The target is a mandelate racemase/muconate lactonizing enzyme C-terminal domain-containing protein from Hyphomicrobiales.

Target sequence: MGSPGSRDAVVACQAVRAAVGPDMRLMVDTGGRHNFTEAVRLGRAPEELDFFWFEDPLAEDDIYNYTEPREKLTIPLMATKYSPGGFYSYPIWISSKTTDYLRGDVAVKDGLTGILKAAGLADAFRMNFEIHHGNSLNNIAQIHAALSIVNTGLFEVFLPSEAQQYGILDDLVVDSDGYINSHPQAGPRCRD

Starting minibinder: GGATIYFYSKNSLDSQVDALLKILRKVLGMSKEEAFAYTRDFLRKQFGMSDEEIEAILAKMRQ

Structure prediction before any mutation:
Amino acid sequence: MGSPGSRDAVVACQAVRAAVGPDMRLMVDTGGRHNFTEAVRLGRAPEELDFFWFEDPLAEDDIYNYTEPREKLTIPLMATKYSPGGFYSYPIWISSKTTDYLRGDVAVKDGLTGILKAAGLADAFRMNFEIHHGNSLNNIAQIHAALSIVNTGLFEVFLPSEAQQYGILDDLVVDSDGYINSHPQAGPRCRD
Amino acid sequence: GGATIYFYSKNSLDSQVDALLKILRKVLGMSKEEAFAYTRDFLRKQFGMSDEEIEAILAKMRQ
Repeated sequence: MGSPGSRDAVVACQAVRAAVGPDMRLMVDTGGRHNFTEAVRLGRAPEELDFFWFEDPLAEDDIYNYTEPREKLTIPLMATKYSPGGFYSYPIWISSKTTDYLRGDVAVKDGLTGILKAAGLADAFRMNFEIHHGNSLNNIAQIHAALSIVNTGLFEVFLPSEAQQYGILDDLVVDSDGYINSHPQAGPRCRD
Repeated sequence: GGATIYFYSKNSLDSQVDALLKILRKVLGMSKEEAFAYTRDFLRKQFGMSDEEIEAILAKMRQ
């Protein structure tokens, strides 16, 4: 039973790449909602569209199944932003080589101290560590952590929530008045 | 089930703002005025930019 959201994620990746052209570096994060078969199928689209990485293809407690997308896709994988166990979650991901990049969130990874330790650990294994900023650069702790470590160089620039959710939320959305009211009423949602 | 698509932060800021405007207009169908208003608010809130910095960038995009 495939996820109804995986086709919508493919459509979103296609639409964004078409809009911005071939040279913009793009990433996609599918929220860890897919099983490994769906992740492989879904991941071929951002791979073909030259996306820079595929984030959270599977749940972050589903580490053993990461071998499938890692072996079958060439697009780099990004995981570990919410991996359970805080700072101590990283060694198994590093030793098993089930992700290409590591990520951390100050709120989930034992605060600023935990993030700095995780970045240092990643650096010792010569892996990049990326701070998850979420939807706001006003998260002072995340910004301070990013400025304090040498192996991060990326901040996210998120698309509007409507663009992020465009093709995926049509099947799963509990109706959002803001989404419906802010979009041109050119036709039914199926045209969106 | 949501998919989040985002830019690599090491792209130049100008190219990221240009891409955002293209997405707002071409994918979401916003008018030019709506897209610029959204982008001002986004840059202010997400990047903490001053109004002067924001308008300098957007002036480049009005061509």

All structures and outcomes here are computed predictions, not laboratory measurements.

Step 1. Would Y6->K and F7->M in the binder's first strand, with K26->R in its first helix, be expected to raise or lower binding?

Prediction: Neither, most likely; the starting design remains the parent sequence. K6 trades tyrosine's hydrogen bonds for salt bridges to target D29, E55 and E156, but sits near the positive K81 and R103. M7 loses target L26, V157 and L159 while gaining F155, and R26 hydrogen-bonds to the target's A19 backbone. Gains and losses may cancel.

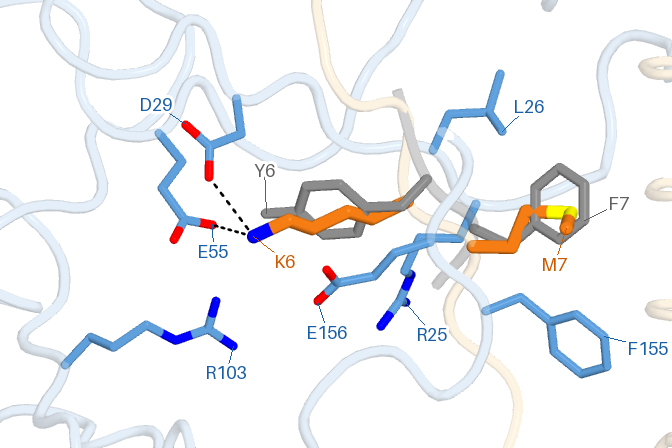
Y6->K and F7->M near target D29, E55, R103 and F155, with old side chains gray, new ones orange and target residues blue. In every panel, a dashed line is a polar contact in that particular model; a bond that most other predictions lack is treated as absent in the text.

Step 2. How do F7->L in the binder's strand and S9->F and N11->Y in the following loop affect the bound state?

Prediction: It is destabilised. The parent's residues here touch target M24, L154 and F155, among others. Two new rings might crowd the loop, but the variant cannot be placed reliably and no single mutation can be blamed.

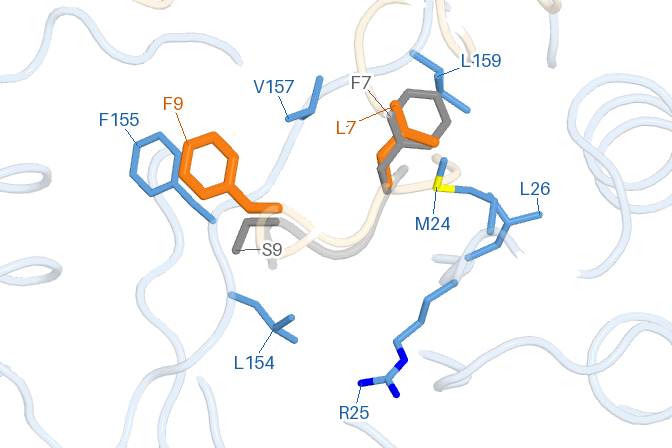
F7->L and S9->F near target M24, L154 and F155.

Step 3. Does K22->I, in the first helix, make the binder stickier?

Prediction: No, less sticky. Isoleucine rests against target A19, which lysine only grazes. However, the binder shifts, parting its I5 from target F51 and its Y6 from target E156 and F158. Those losses may outweigh the local gain.

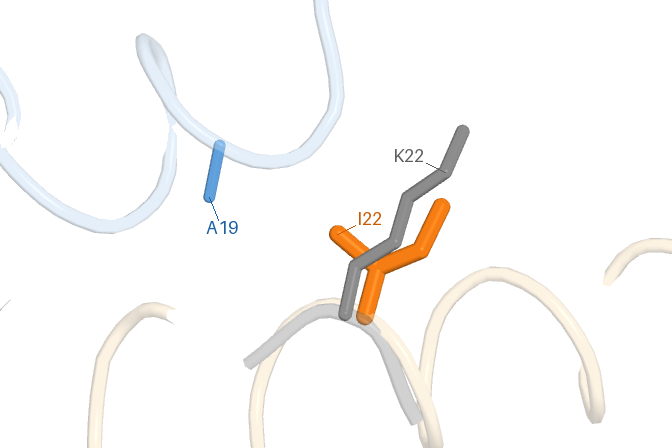
K22->I beside target A19.

Step 4. Is Q46->N, in the binder's second helix, worth keeping?

Prediction: Not especially; binding barely changes. Glutamine only brushes target H133 and N135, and the shorter asparagine makes no lasting contact, so there is probably little to lose.

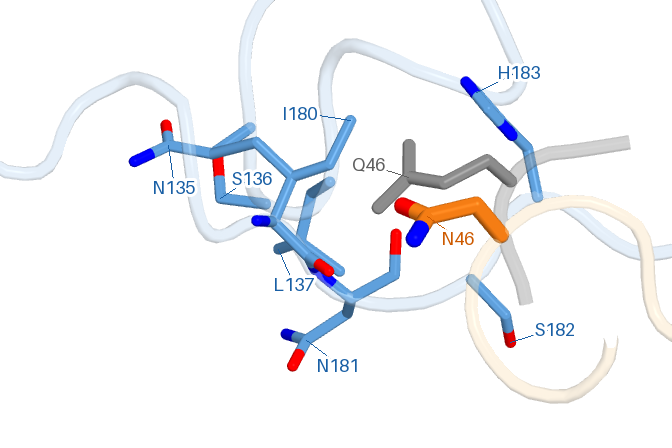
Q46->N near target N135, S136 and L137.

Step 5. Would Y38->F, in the binder's second helix, raise or lower binding?

Prediction: Probably neither. The ring still lies against target P160 and now also meets E162, suggesting that the hydroxyl contributes little.

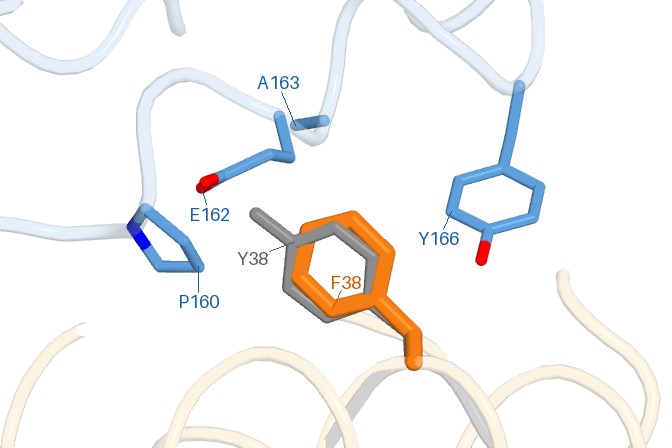
Y38->F near target P160 and E162, with the old binder laid onto the new pose.

Step 6. What do Y8->Q in the binder's strand and L24->D in its first helix do to the bound state?

Prediction: They destabilise it, leaving the binder's position uncertain. In the parent, Y8 contacts target R25, M27 and L154, and L24 contacts target P160. A charge in that nonpolar helix position could be costly, though the mutations are not separated here.

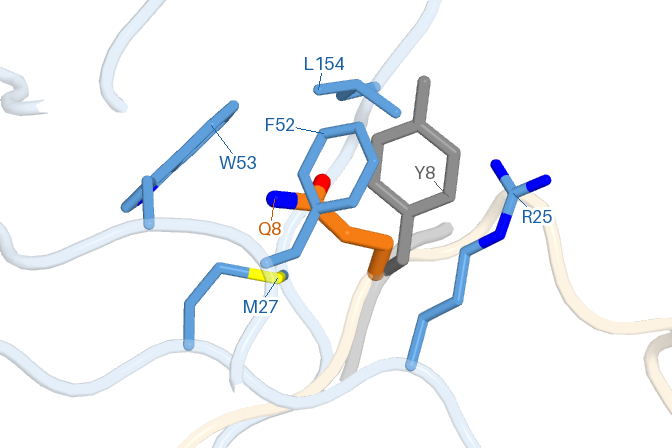
Y8->Q near target R25, M27 and L154, with the variant laid onto the parent's pose.

Step 7. Do Y6->W in the strand and F42->R in the second helix make the binder stickier?

Prediction: No, about equally sticky. W6 keeps only target F158 and loses tyrosine's hydrogen bonds, while R42 merely skims target V157, where phenylalanine sat snugly. The contacts do not explain why this costs so little.

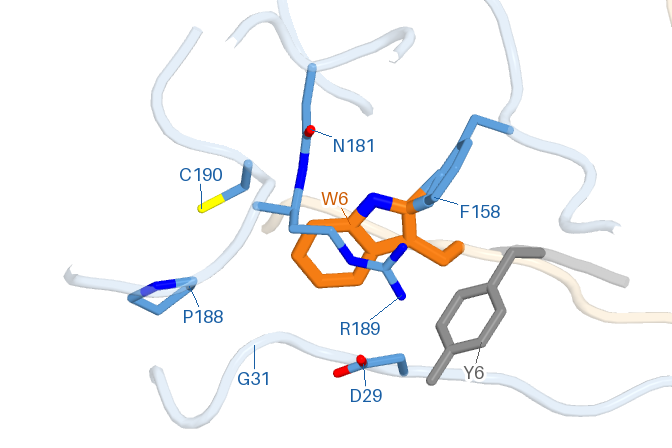
Y6->W near target D29, G31 and F158, with the old binder laid onto the new pose.

Step 8. Are I5->N in the binder's strand and V27->T in its first helix worth keeping?

Prediction: No, binding declines sharply, and no dependable arrangement emerges. The parent's I5 fills a hydrophobic pocket of target A12, C13, V16, V28, F51 and L159, and its V27 touches target A15. Both mutations put polar groups against nonpolar surface, a plausible cause.

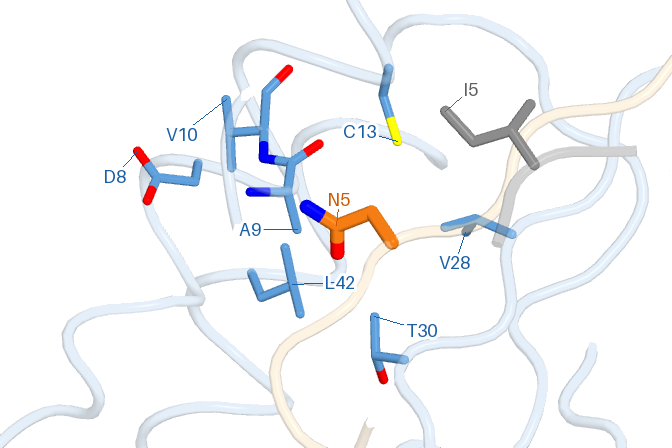
I5->N near target A9, C13 and V28, with the variant laid onto the parent's pose.

Step 9. Would F7->L in the binder's strand, with F42->Y in its second helix, raise or lower binding?

Prediction: Raise it, most likely, and both enter the parent sequence. L7 gives up target L26 and L159 but keeps M24 and the backbone pairing with V157. Y42 stays against target V157 and adds a hydrogen bond to the F158 backbone. That bond may help, although neither mutation is tested alone. Leucine at position 7, also present in step 2, is evidently acceptable in this setting.

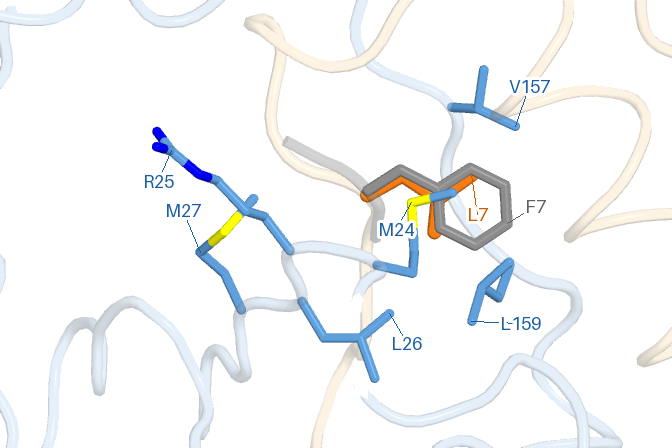
F7->L near target M24, L26 and V157.

Step 10. How does K26->E, in the binder's first helix, affect the bound state?

Prediction: It is destabilised. Lysine lies along target A19, whereas glutamate hardly reaches it, and binder N11 loses target M24 as the pose moves. The weaker packing in this pose may matter more than the charge itself.

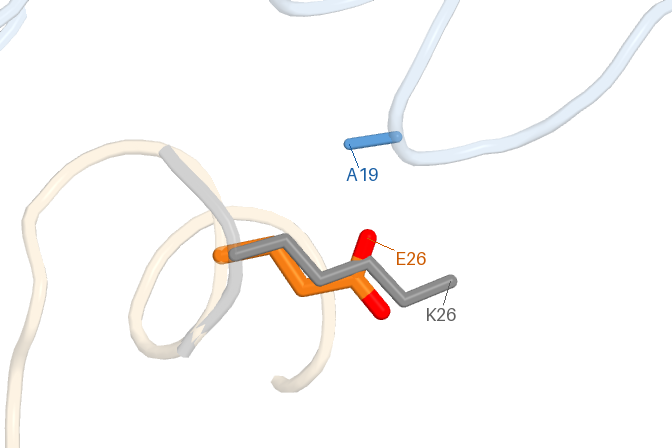
K26->E beside target A19.

Step 11. Do L7->Y in the strand and K26->W in the first helix make the binder stickier?

Prediction: No, far less sticky, with no trustworthy pose. Larger rings replace the side chains touching target M24, V157 and A19. Crowding is possible, but phenylalanine fits position 7 in the starting design, so size there is an incomplete explanation.

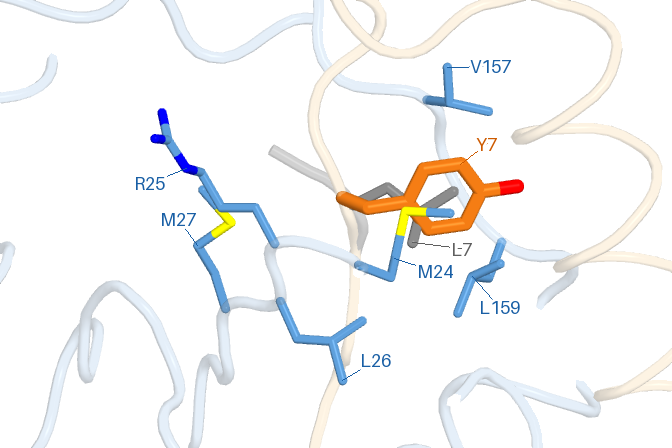
L7->Y near target M24, L26 and V157.

Step 12. Is L20->F, in the binder's first helix, worth keeping?

Prediction: Yes, binding improves greatly, and this becomes the parent sequence. Leucine only grazes target V157, L159 and P160, whereas phenylalanine settles against target F155. The binder shifts, and its I5 loses target A12 and C13. This lone mutation accounts for the gain, probably through aromatic packing and the accompanying repositioning.

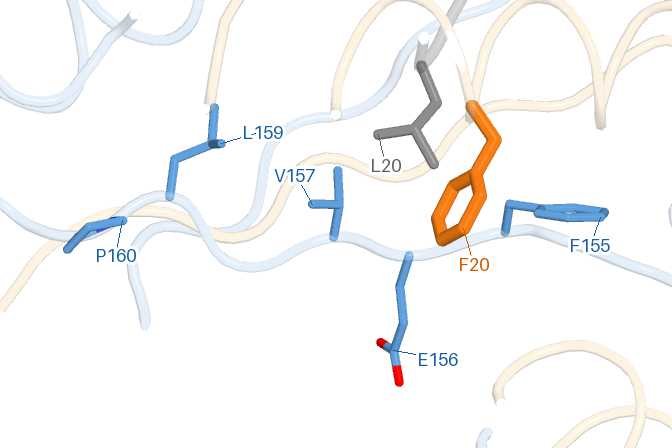
L20->F near target F155, V157 and L159.

Step 13. Would L13->R, A19->S and I23->Q, all in the binder's first helix, raise or lower binding?

Prediction: Lower it greatly, most likely, leaving the docking unresolved. In the parent, L13 meets target F155, A19 meets target V20 and M24, and I23 meets target V16, V20 and V157. Making this face polar probably spoils its match to a hydrophobic surface.

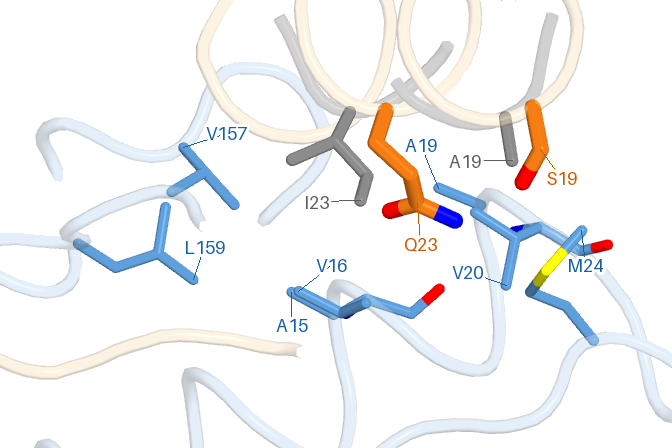
I23->Q and A19->S near target V16, V20, M24 and V157, with the variant laid onto the parent's pose.

Step 14. What do F20->L and L28->N, in the binder's first helix, do to the bound state?

Prediction: They strongly destabilise it. L20 loses target F155, and N28 moves from target L159 to A163. Binder I5 regains target A12 and C13, apparently without compensating. Undoing step 12 could explain much of the drop, so the share due to N28 is unclear.

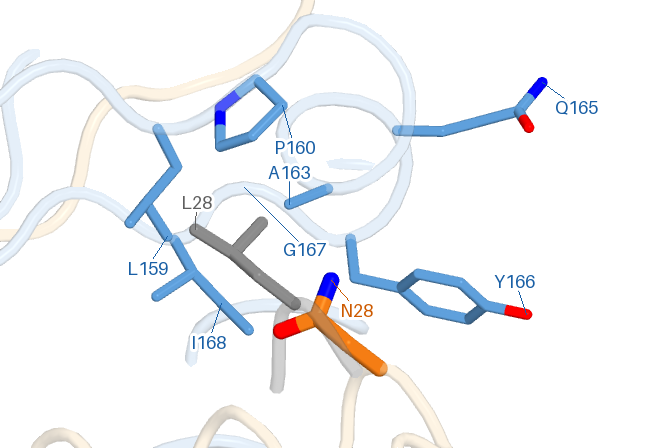
L28->N near target L159, P160 and A163.

Step 15. Do I5->F and Y8->Q in the strand, with K26->E in the first helix, make the binder stickier?

Prediction: Yes, stickier, and all three join the parent sequence. F5 retains target V16, V28 and L159 and also reaches A12, C13 and F51, filling more of the pocket. Q8 adds a hydrogen bond to target R25, and E26 now rests against target A19. The fuller pocket is a plausible cause, but is not isolated. Q8 and E26 appear with predicted losses in steps 6 and 10, so context seems to matter.

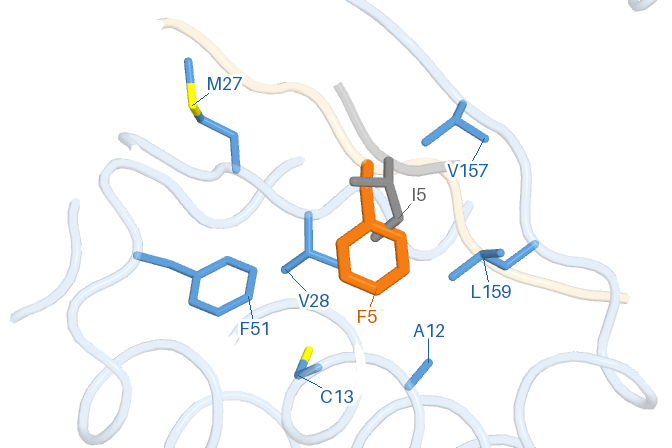
I5->F near target A12, C13, V28 and F51.

Step 16. Are L7->P in the binder's strand and A19->K in its first helix worth keeping?

Prediction: No, binding declines steeply and the placement becomes unreliable. The parent's L7 now pairs with the target's F155 backbone, and proline lacks the amide hydrogen for normal strand pairing. Lysine also brings bulk and charge against target V20 and M24. Either could be responsible.

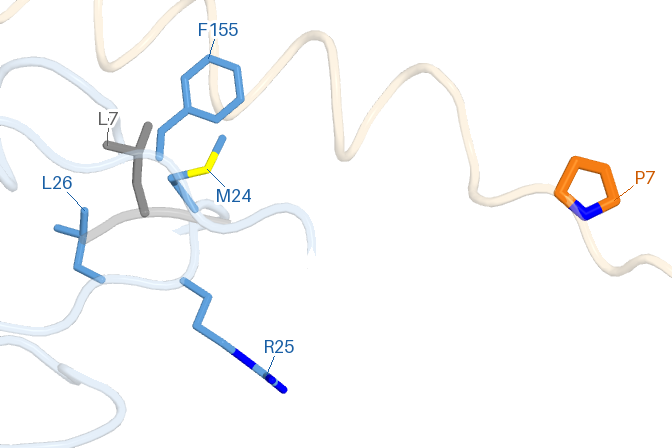
L7->P near target M24 and F155, with the variant laid onto the parent's pose.

The best design comes from step 15 and is predicted to bind far better than the start. It carries I5->F, F7->L, Y8->Q, L20->F, K26->E and F42->Y.

Final sequence: GGATFYLQSKNSLDSQVDAFLKILREVLGMSKEEAFAYTRDYLRKQFGMSDEEIEAILAKMRQ

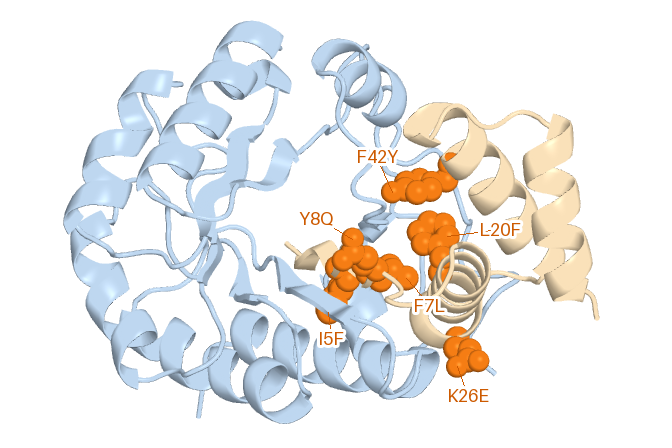
The final complex, target pale blue and binder pale orange, with changed side chains as orange spheres.

The predictions favor a binder strand, positions 3 to 8, that pairs with target R25, M27 and D29 on one side and F155, V157 and L159 on the other. Position 5 suits a large hydrophobe in the pocket around target V28 and F51, and position 7 suits leucine against target M24. Position 6 appears more tolerant, while glutamine at 8 can hydrogen-bond to target R25.

The clearest predicted gain comes from phenylalanine at binder position 20 against target F155, which binder L13, V17, Y42, L43 and F47 also surround. Y42 adds a hydrogen bond to the target backbone, finally at E156. Nonpolar binder residues at 19, 23, 27 and 28 cover target V16, V20 and L159. Judging mostly from combined mutations, the predictions disfavor polar or charged residues on these hydrophobic faces, proline in the strand and extra bulk in the loop after it.